Target, the Rieske domain-containing protein from Myxococcia: MAGLLLGALVLGGCEDIYPEVVVVNRTGEKILLRNASFSGCLWQQVLAFGESSSPGRCLPGEDRVHFQKLDVGSYCQQQAEDGTIDGVCACSQGQCLPADSDPDLVNERPLWFNYQTVTSYRVGYGEFHLVEITCEDWEQDFSVPGPYGH

Starting binder, a 94-residue minibinder: QEEERLLEPAEEILEQYLDEAEEIENEHFKKRLQKLIKRFRKIVKKNPKNAERLLKQFAQQFNNFMWILSDSDDPDDIEFYLDQFEDFVDRLEQ

All structures, and all judgments of whether binding rose, fell or held, were computed rather than measured.

## Mutant 1: K56E

In the starting binder, the first parent, K56 on helix 3 packed against target L59 and hydrogen-bonded to the backbone of target P60. With K56E, predicted binding ended up far worse, and no reliable pose emerged. Glutamate reverses the charge and cannot donate that bond, either of which may have mattered.

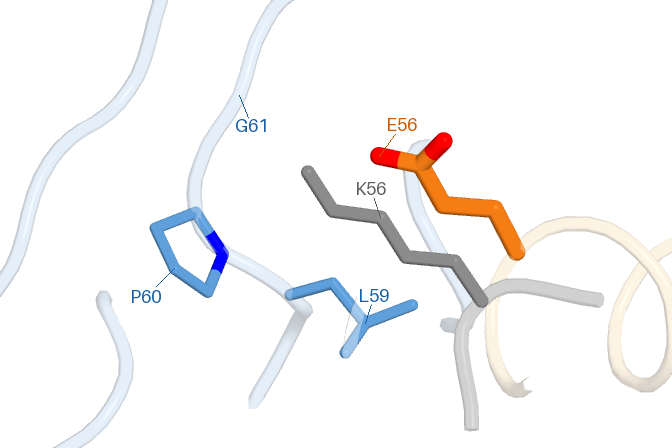
K56E beside target L59, P60 and G61, with the old side chain gray, the new one orange and target residues blue. Each close-up shows one of several predicted models, with close polar atoms joined by dashes; the description keeps to bonds found in a majority of the models.

## Mutant 2: Y81V

Binder Y81, on helix 4, rested on target P145. Calculations indicated that Y81V disfavored complex formation. Valine made no lasting contact, and binder I68 also left target P145, while binder K56 and N63 lost hydrogen bonds to the target backbone. The ring's reach probably helped seat this parent.

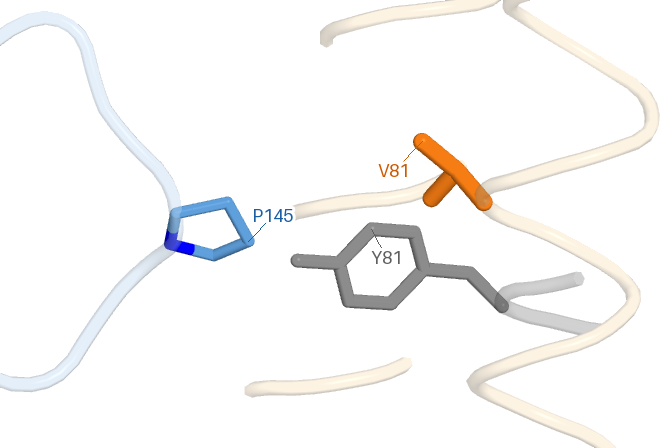
Y81V with target P145.

## Mutant 3: E52W

Binder E52, on helix 3, lay against target P60 and hydrogen-bonded to target Y125. Once E52W was made, the modelled grip was far looser than the parent's. No dependable pose was found, perhaps because the bulky indole could neither fit nor replace the carboxylate.

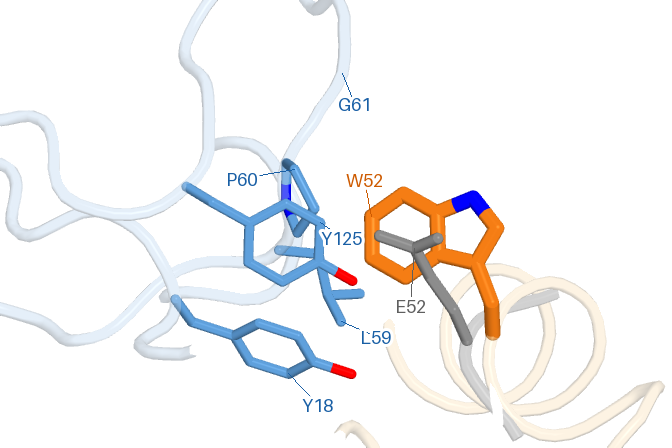
E52W laid onto the parent's pose, with target Y18, L59, P60, G61 and Y125.

## Mutant 4: I68W+S70A

On binder helix 3, I68 touched target P145 and S70 hydrogen-bonded to target N35. Per the model, binding after I68W+S70A moved neither up nor down. Tryptophan still covered target P145, while alanine only grazed target R34 and N35. The serine's bond seemed dispensable, unless the substitutions offset each other. Neither was kept.

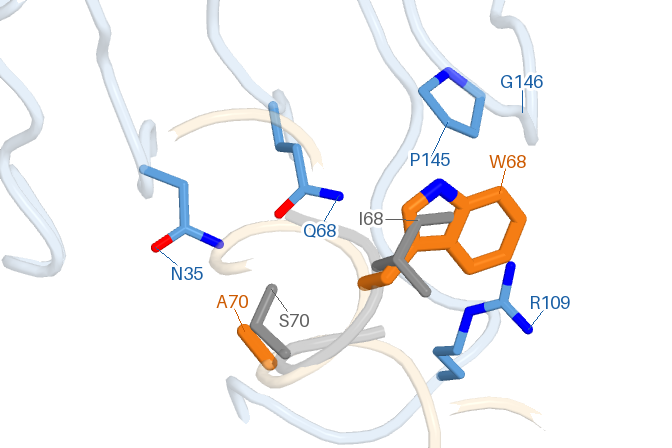
I68W+S70A with target N35, Q68, R109, P145 and G146.

## Mutant 5: E52K

Binder E52, the partner of target P60 and Y125, became lysine. Against the parent, E52K lost on predicted affinity. The pose shifted, with lysine bonding to the backbone of target E62, and binder K56, N63 and I68 each gave up a contact. The new bond apparently made a poor replacement for glutamate's interactions.

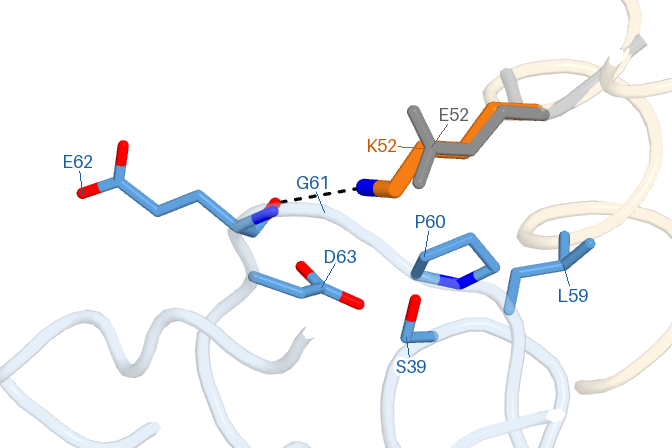
E52K with the parent laid onto the new pose, near target S39, L59, P60, G61, E62 and D63.

## Mutant 6: K56L+D71E

Binder K56 contacted target L59 and P60, while D71, further along helix 3, formed a salt bridge with target R34 and a hydrogen bond with target Q68. As for K56L+D71E, the binder was predicted to bind far worse, with no credible pose. Losing lysine's amine would fit the K56E result, but the longer acid could also have contributed.

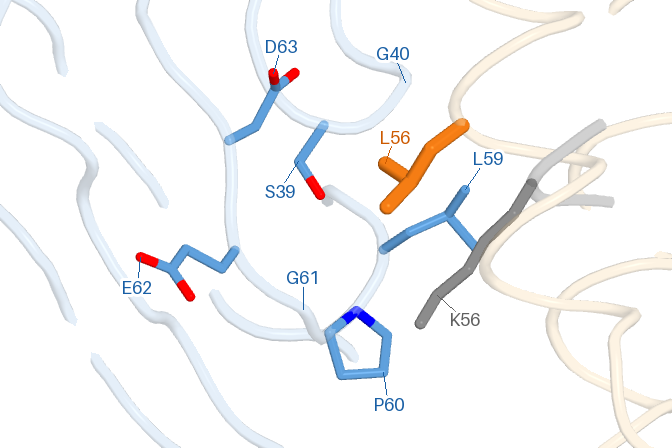
K56L with target S39, G40, L59, P60, G61, E62 and D63.

## Mutant 7: Y17E+E52K

Binder Y17, on helix 1, hydrogen-bonded to the backbone of target G40, and binder E52 met target P60 and Y125. Calculations indicated that Y17E+E52K strongly disfavored the complex, and no trustworthy pose resulted. E52K alone had cost less, suggesting that replacing the tyrosine with an acid added damage.

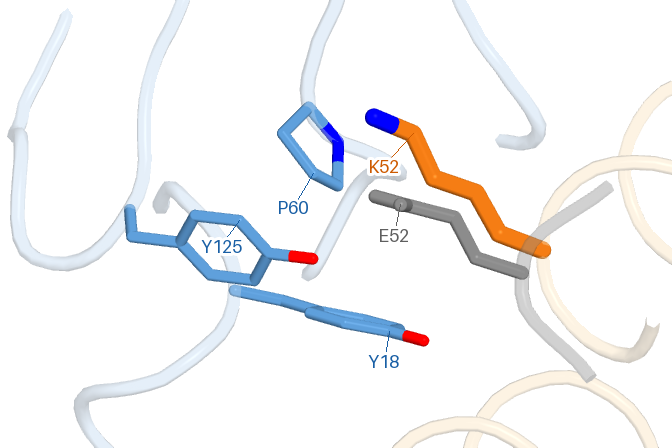
E52K with target Y18, P60 and Y125.

## Mutant 8: I13R

Binder I13, on helix 1, nestled against target Y18, C58 and L59. With I13R, the modelled grip was about as tight as the parent's. Arginine kept the contact with target Y18 and bonded to the backbone of target G40, plausibly trading hydrophobic packing for a polar contact. I13 stayed.

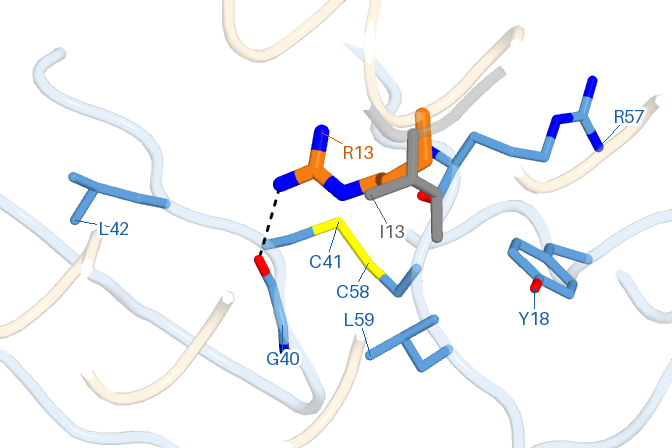
I13R with target Y18, G40, C41, L42, R57, C58 and L59.

## Mutant 9: W67V

Binder W67, on helix 3, hydrogen-bonded to the backbone of target N35 and packed against target N35, H66, F67, Q68, N114 and V144. Per the model, binding after W67V moved upward. Valine touched only target N35, but binder N63 gained contacts with target G40 and L42, and the backbone of binder M66 bonded to target Q44. The smaller side chain may have let the helix settle better. This mutant became the parent.

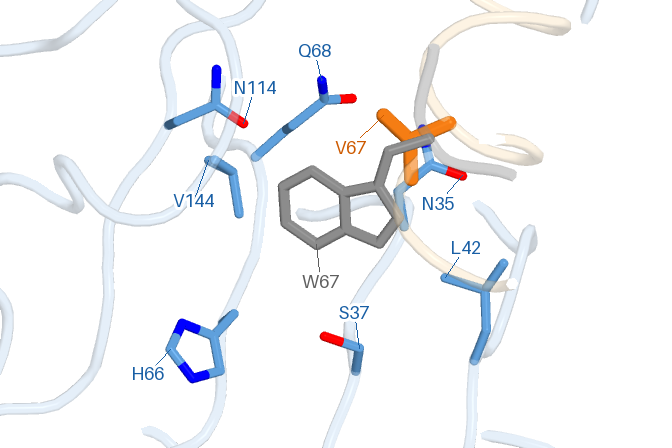
W67V with target N35, S37, L42, H66, Q68, N114 and V144.

## Mutant 10: K56R

Binder K56 still met target L59 and the backbone of target P60. Against the parent, K56R tied on predicted affinity. Arginine preserved both contacts and added a hydrogen bond to target S39, while binder N63 lost its bond to target G40. A long, positive donor seemed to suit this position. Lysine was retained.

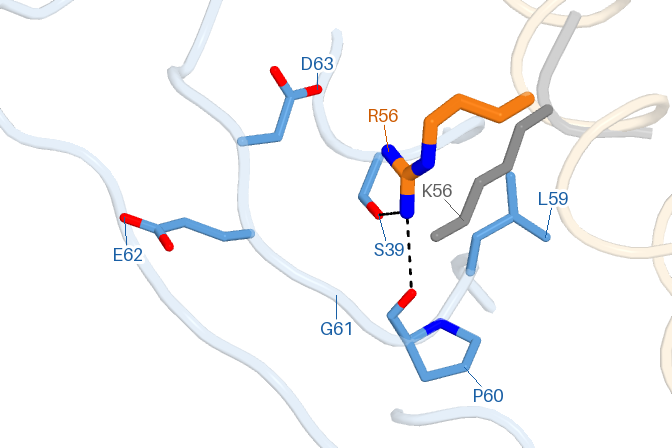
K56R with target S39, L59, P60, G61, E62 and D63.

## Mutant 11: E20N

Binder E20, on helix 1, had no persistent target contact. With E20N, predicted binding ended up better. Asparagine packed against target Q44, and binder E12 and Q16 gained contacts with target R57, although binder N63 and M66 lost hydrogen bonds. A shorter, neutral residue may have let helix 1 lie closer. E20N was carried forward.

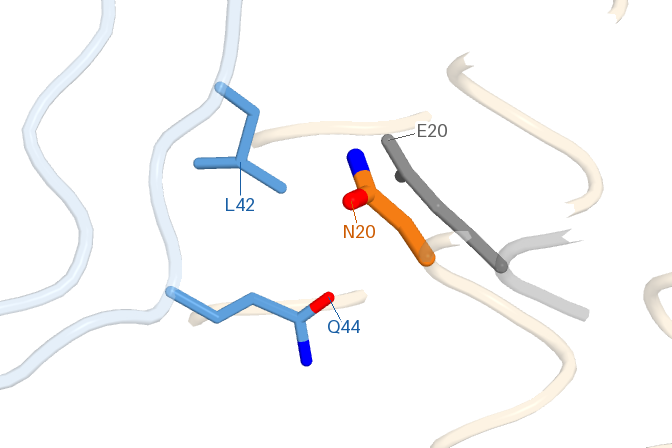
E20N with target L42 and Q44.

## Mutant 12: A10I+E52D

Binder A10, on helix 1, just brushed target Y18, and binder E52 met target P60 and Y125. Calculations indicated that A10I+E52D disfavored complex formation. Isoleucine packed against target Y18, and aspartate bonded to target Y18 and Y125 but no longer touched P60. Binder Q16 also left target R57. The shorter acid was a plausible cause, though neither substitution was tested alone.

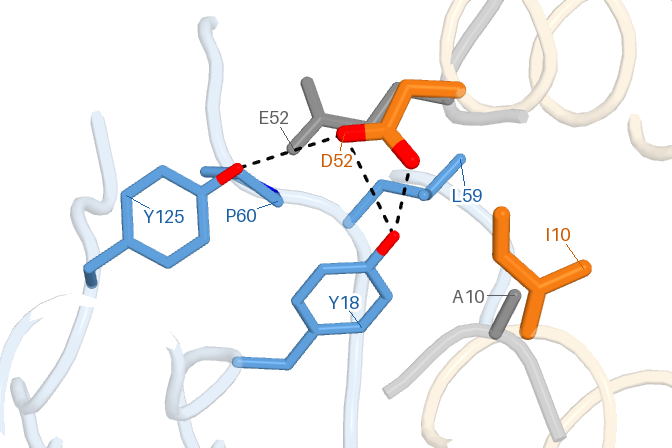
A10I+E52D with target Y18, L59, P60 and Y125.

## Mutant 13: P9G+N63R

Binder P9, on helix 1, lay against target D16 and Y18, and N63, on helix 3, against target S37 and L42. Once P9G+N63R was made, the modelled grip tightened. Glycine scarcely reached target Y18. Arginine kept asparagine's contacts, extended to target H66 and V144, and hydrogen-bonded to target H66 and S143. Its reach offered a likely explanation, but its share could not be separated from glycine's. Both entered the parent.

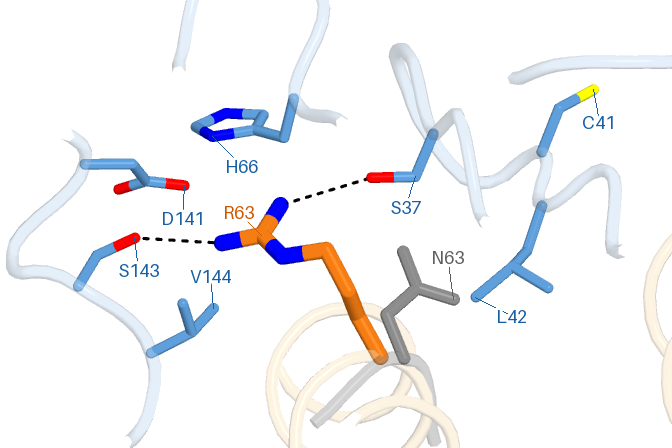
N63R with target S37, C41, L42, H66, D141, S143 and V144.

## Mutant 14: L55A

Binder L55, on helix 3, packed against target L59. Per the model, binding after L55A moved downward. Alanine still touched that leucine, but binder E12 lost its salt bridge to target R57, and binder N20 its bond to the backbone of target L42. Leucine's bulk probably supported the placement of helix 1.

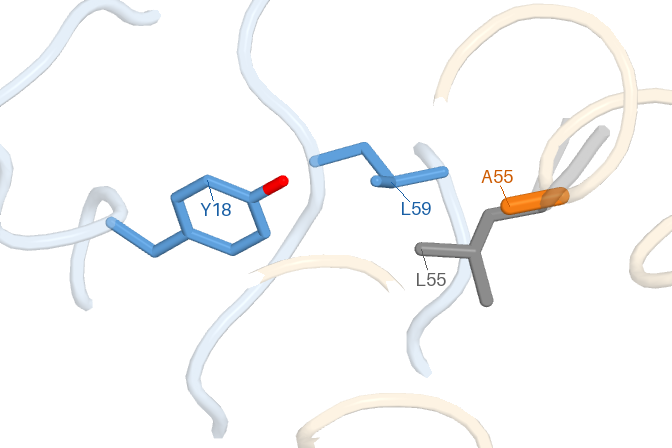
L55A with target Y18 and L59.

## Mutant 15: E23M

Binder E23, on helix 1, only skimmed target Q44. Against the parent, E23M came out level on predicted affinity. Methionine packed against target Q44 and binder N20 gained hydrogen bonds to it, while binder R5 lost packing with target D16. The contacts did not explain the lack of gain, and E23 stayed.

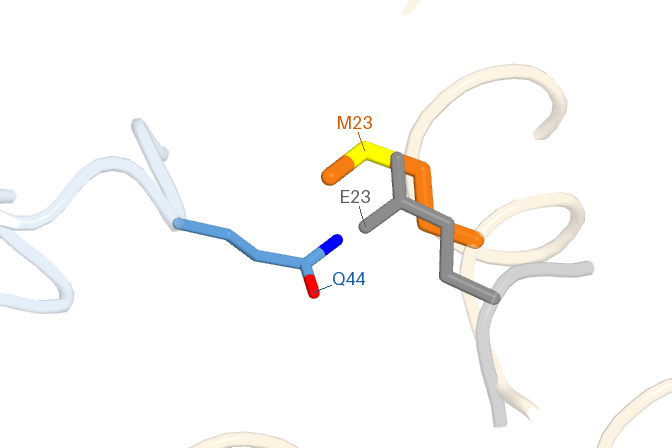
E23M with target Q44.

## Mutant 16: S72A

Binder S72, in the loop after helix 3, had marginal contact with target R109. As for S72A, the binder was predicted to bind about as well as before. Alanine was equally peripheral, so the hydroxyl probably contributed little. The parent was unchanged.

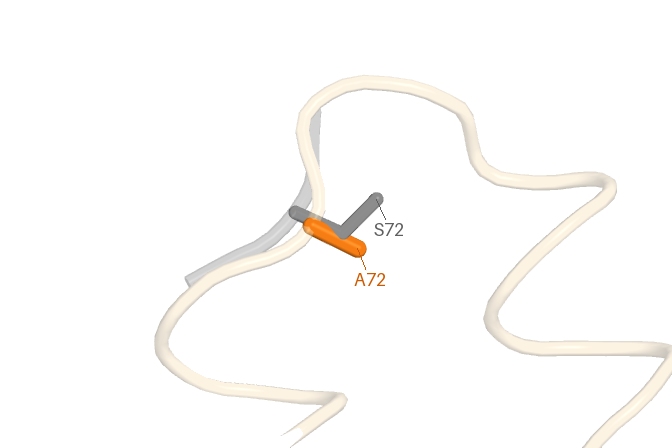
S72A, with no target residue close enough to be drawn.

## Mutant 17: A10L+Y81A

Binder A10 lightly touched target Y18, and binder Y81 rested on target P145. Calculations indicated that A10L+Y81A was neutral toward complex formation. Leucine packed against target Y18, binder R5 and L6 reached target I17, and alanine made no stable contact. Given the cost of Y81V, either leucine compensated or this parent depended less on the tyrosine. Neither substitution was kept.

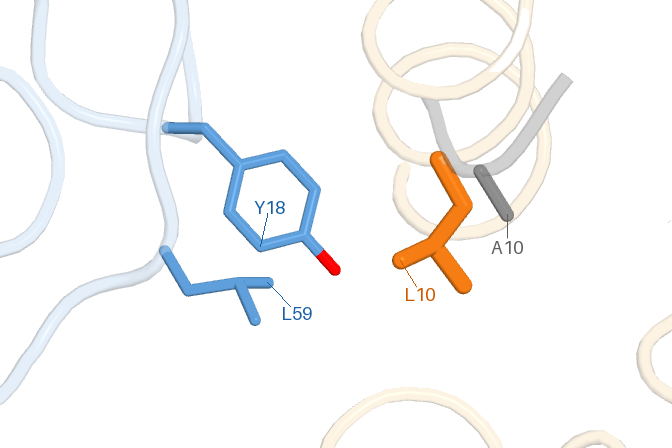
A10L with target Y18 and L59.

## Resulting design

The best design was mutant 13, which carried P9G+E20N+N63R+W67V and was predicted to bind far better than the starting binder.

Its sequence: QEEERLLEGAEEILEQYLDNAEEIENEHFKKRLQKLIKRFRKIVKKNPKNAERLLKQFAQQFRNFMVILSDSDDPDDIEFYLDQFEDFVDRLEQ

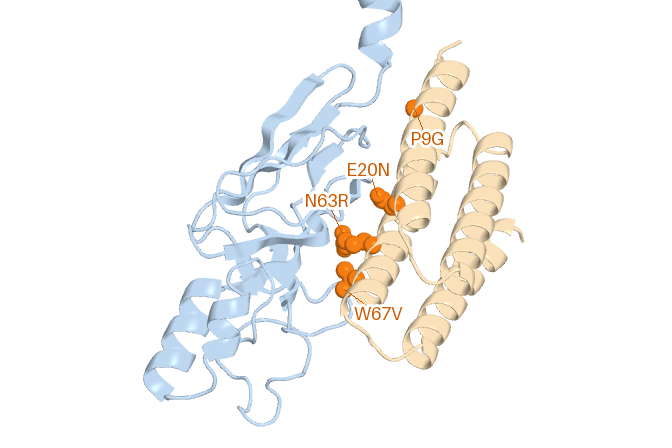
The final complex, with the target pale blue, the binder pale orange and side chains differing from the start as orange spheres.

## What the predictions favored

Around target L59, P60 and Y125, the predictions favored glutamate at binder position 52, leucine's bulk at 55 and lysine or arginine at 56. Further along helix 3, they favored valine over tryptophan at 67 and, alongside glycine at 9, arginine at 63 reaching target H66 and S143. Binder D71 paired with target R34, though it was never varied alone.

On helix 1, they favored neutral asparagine at 20 near target Q44, supported keeping tyrosine at 17 by target G40, and accepted isoleucine or arginine at 13. Tyrosine at 81, against target P145, was the safer choice on helix 4.

The substitutions to avoid, by these predictions, were charge reversals at binder 52 or 56, a bulky aromatic at 52, and trimming 55 or 81 without compensation. Extra contacts alone did not reliably improve predicted binding.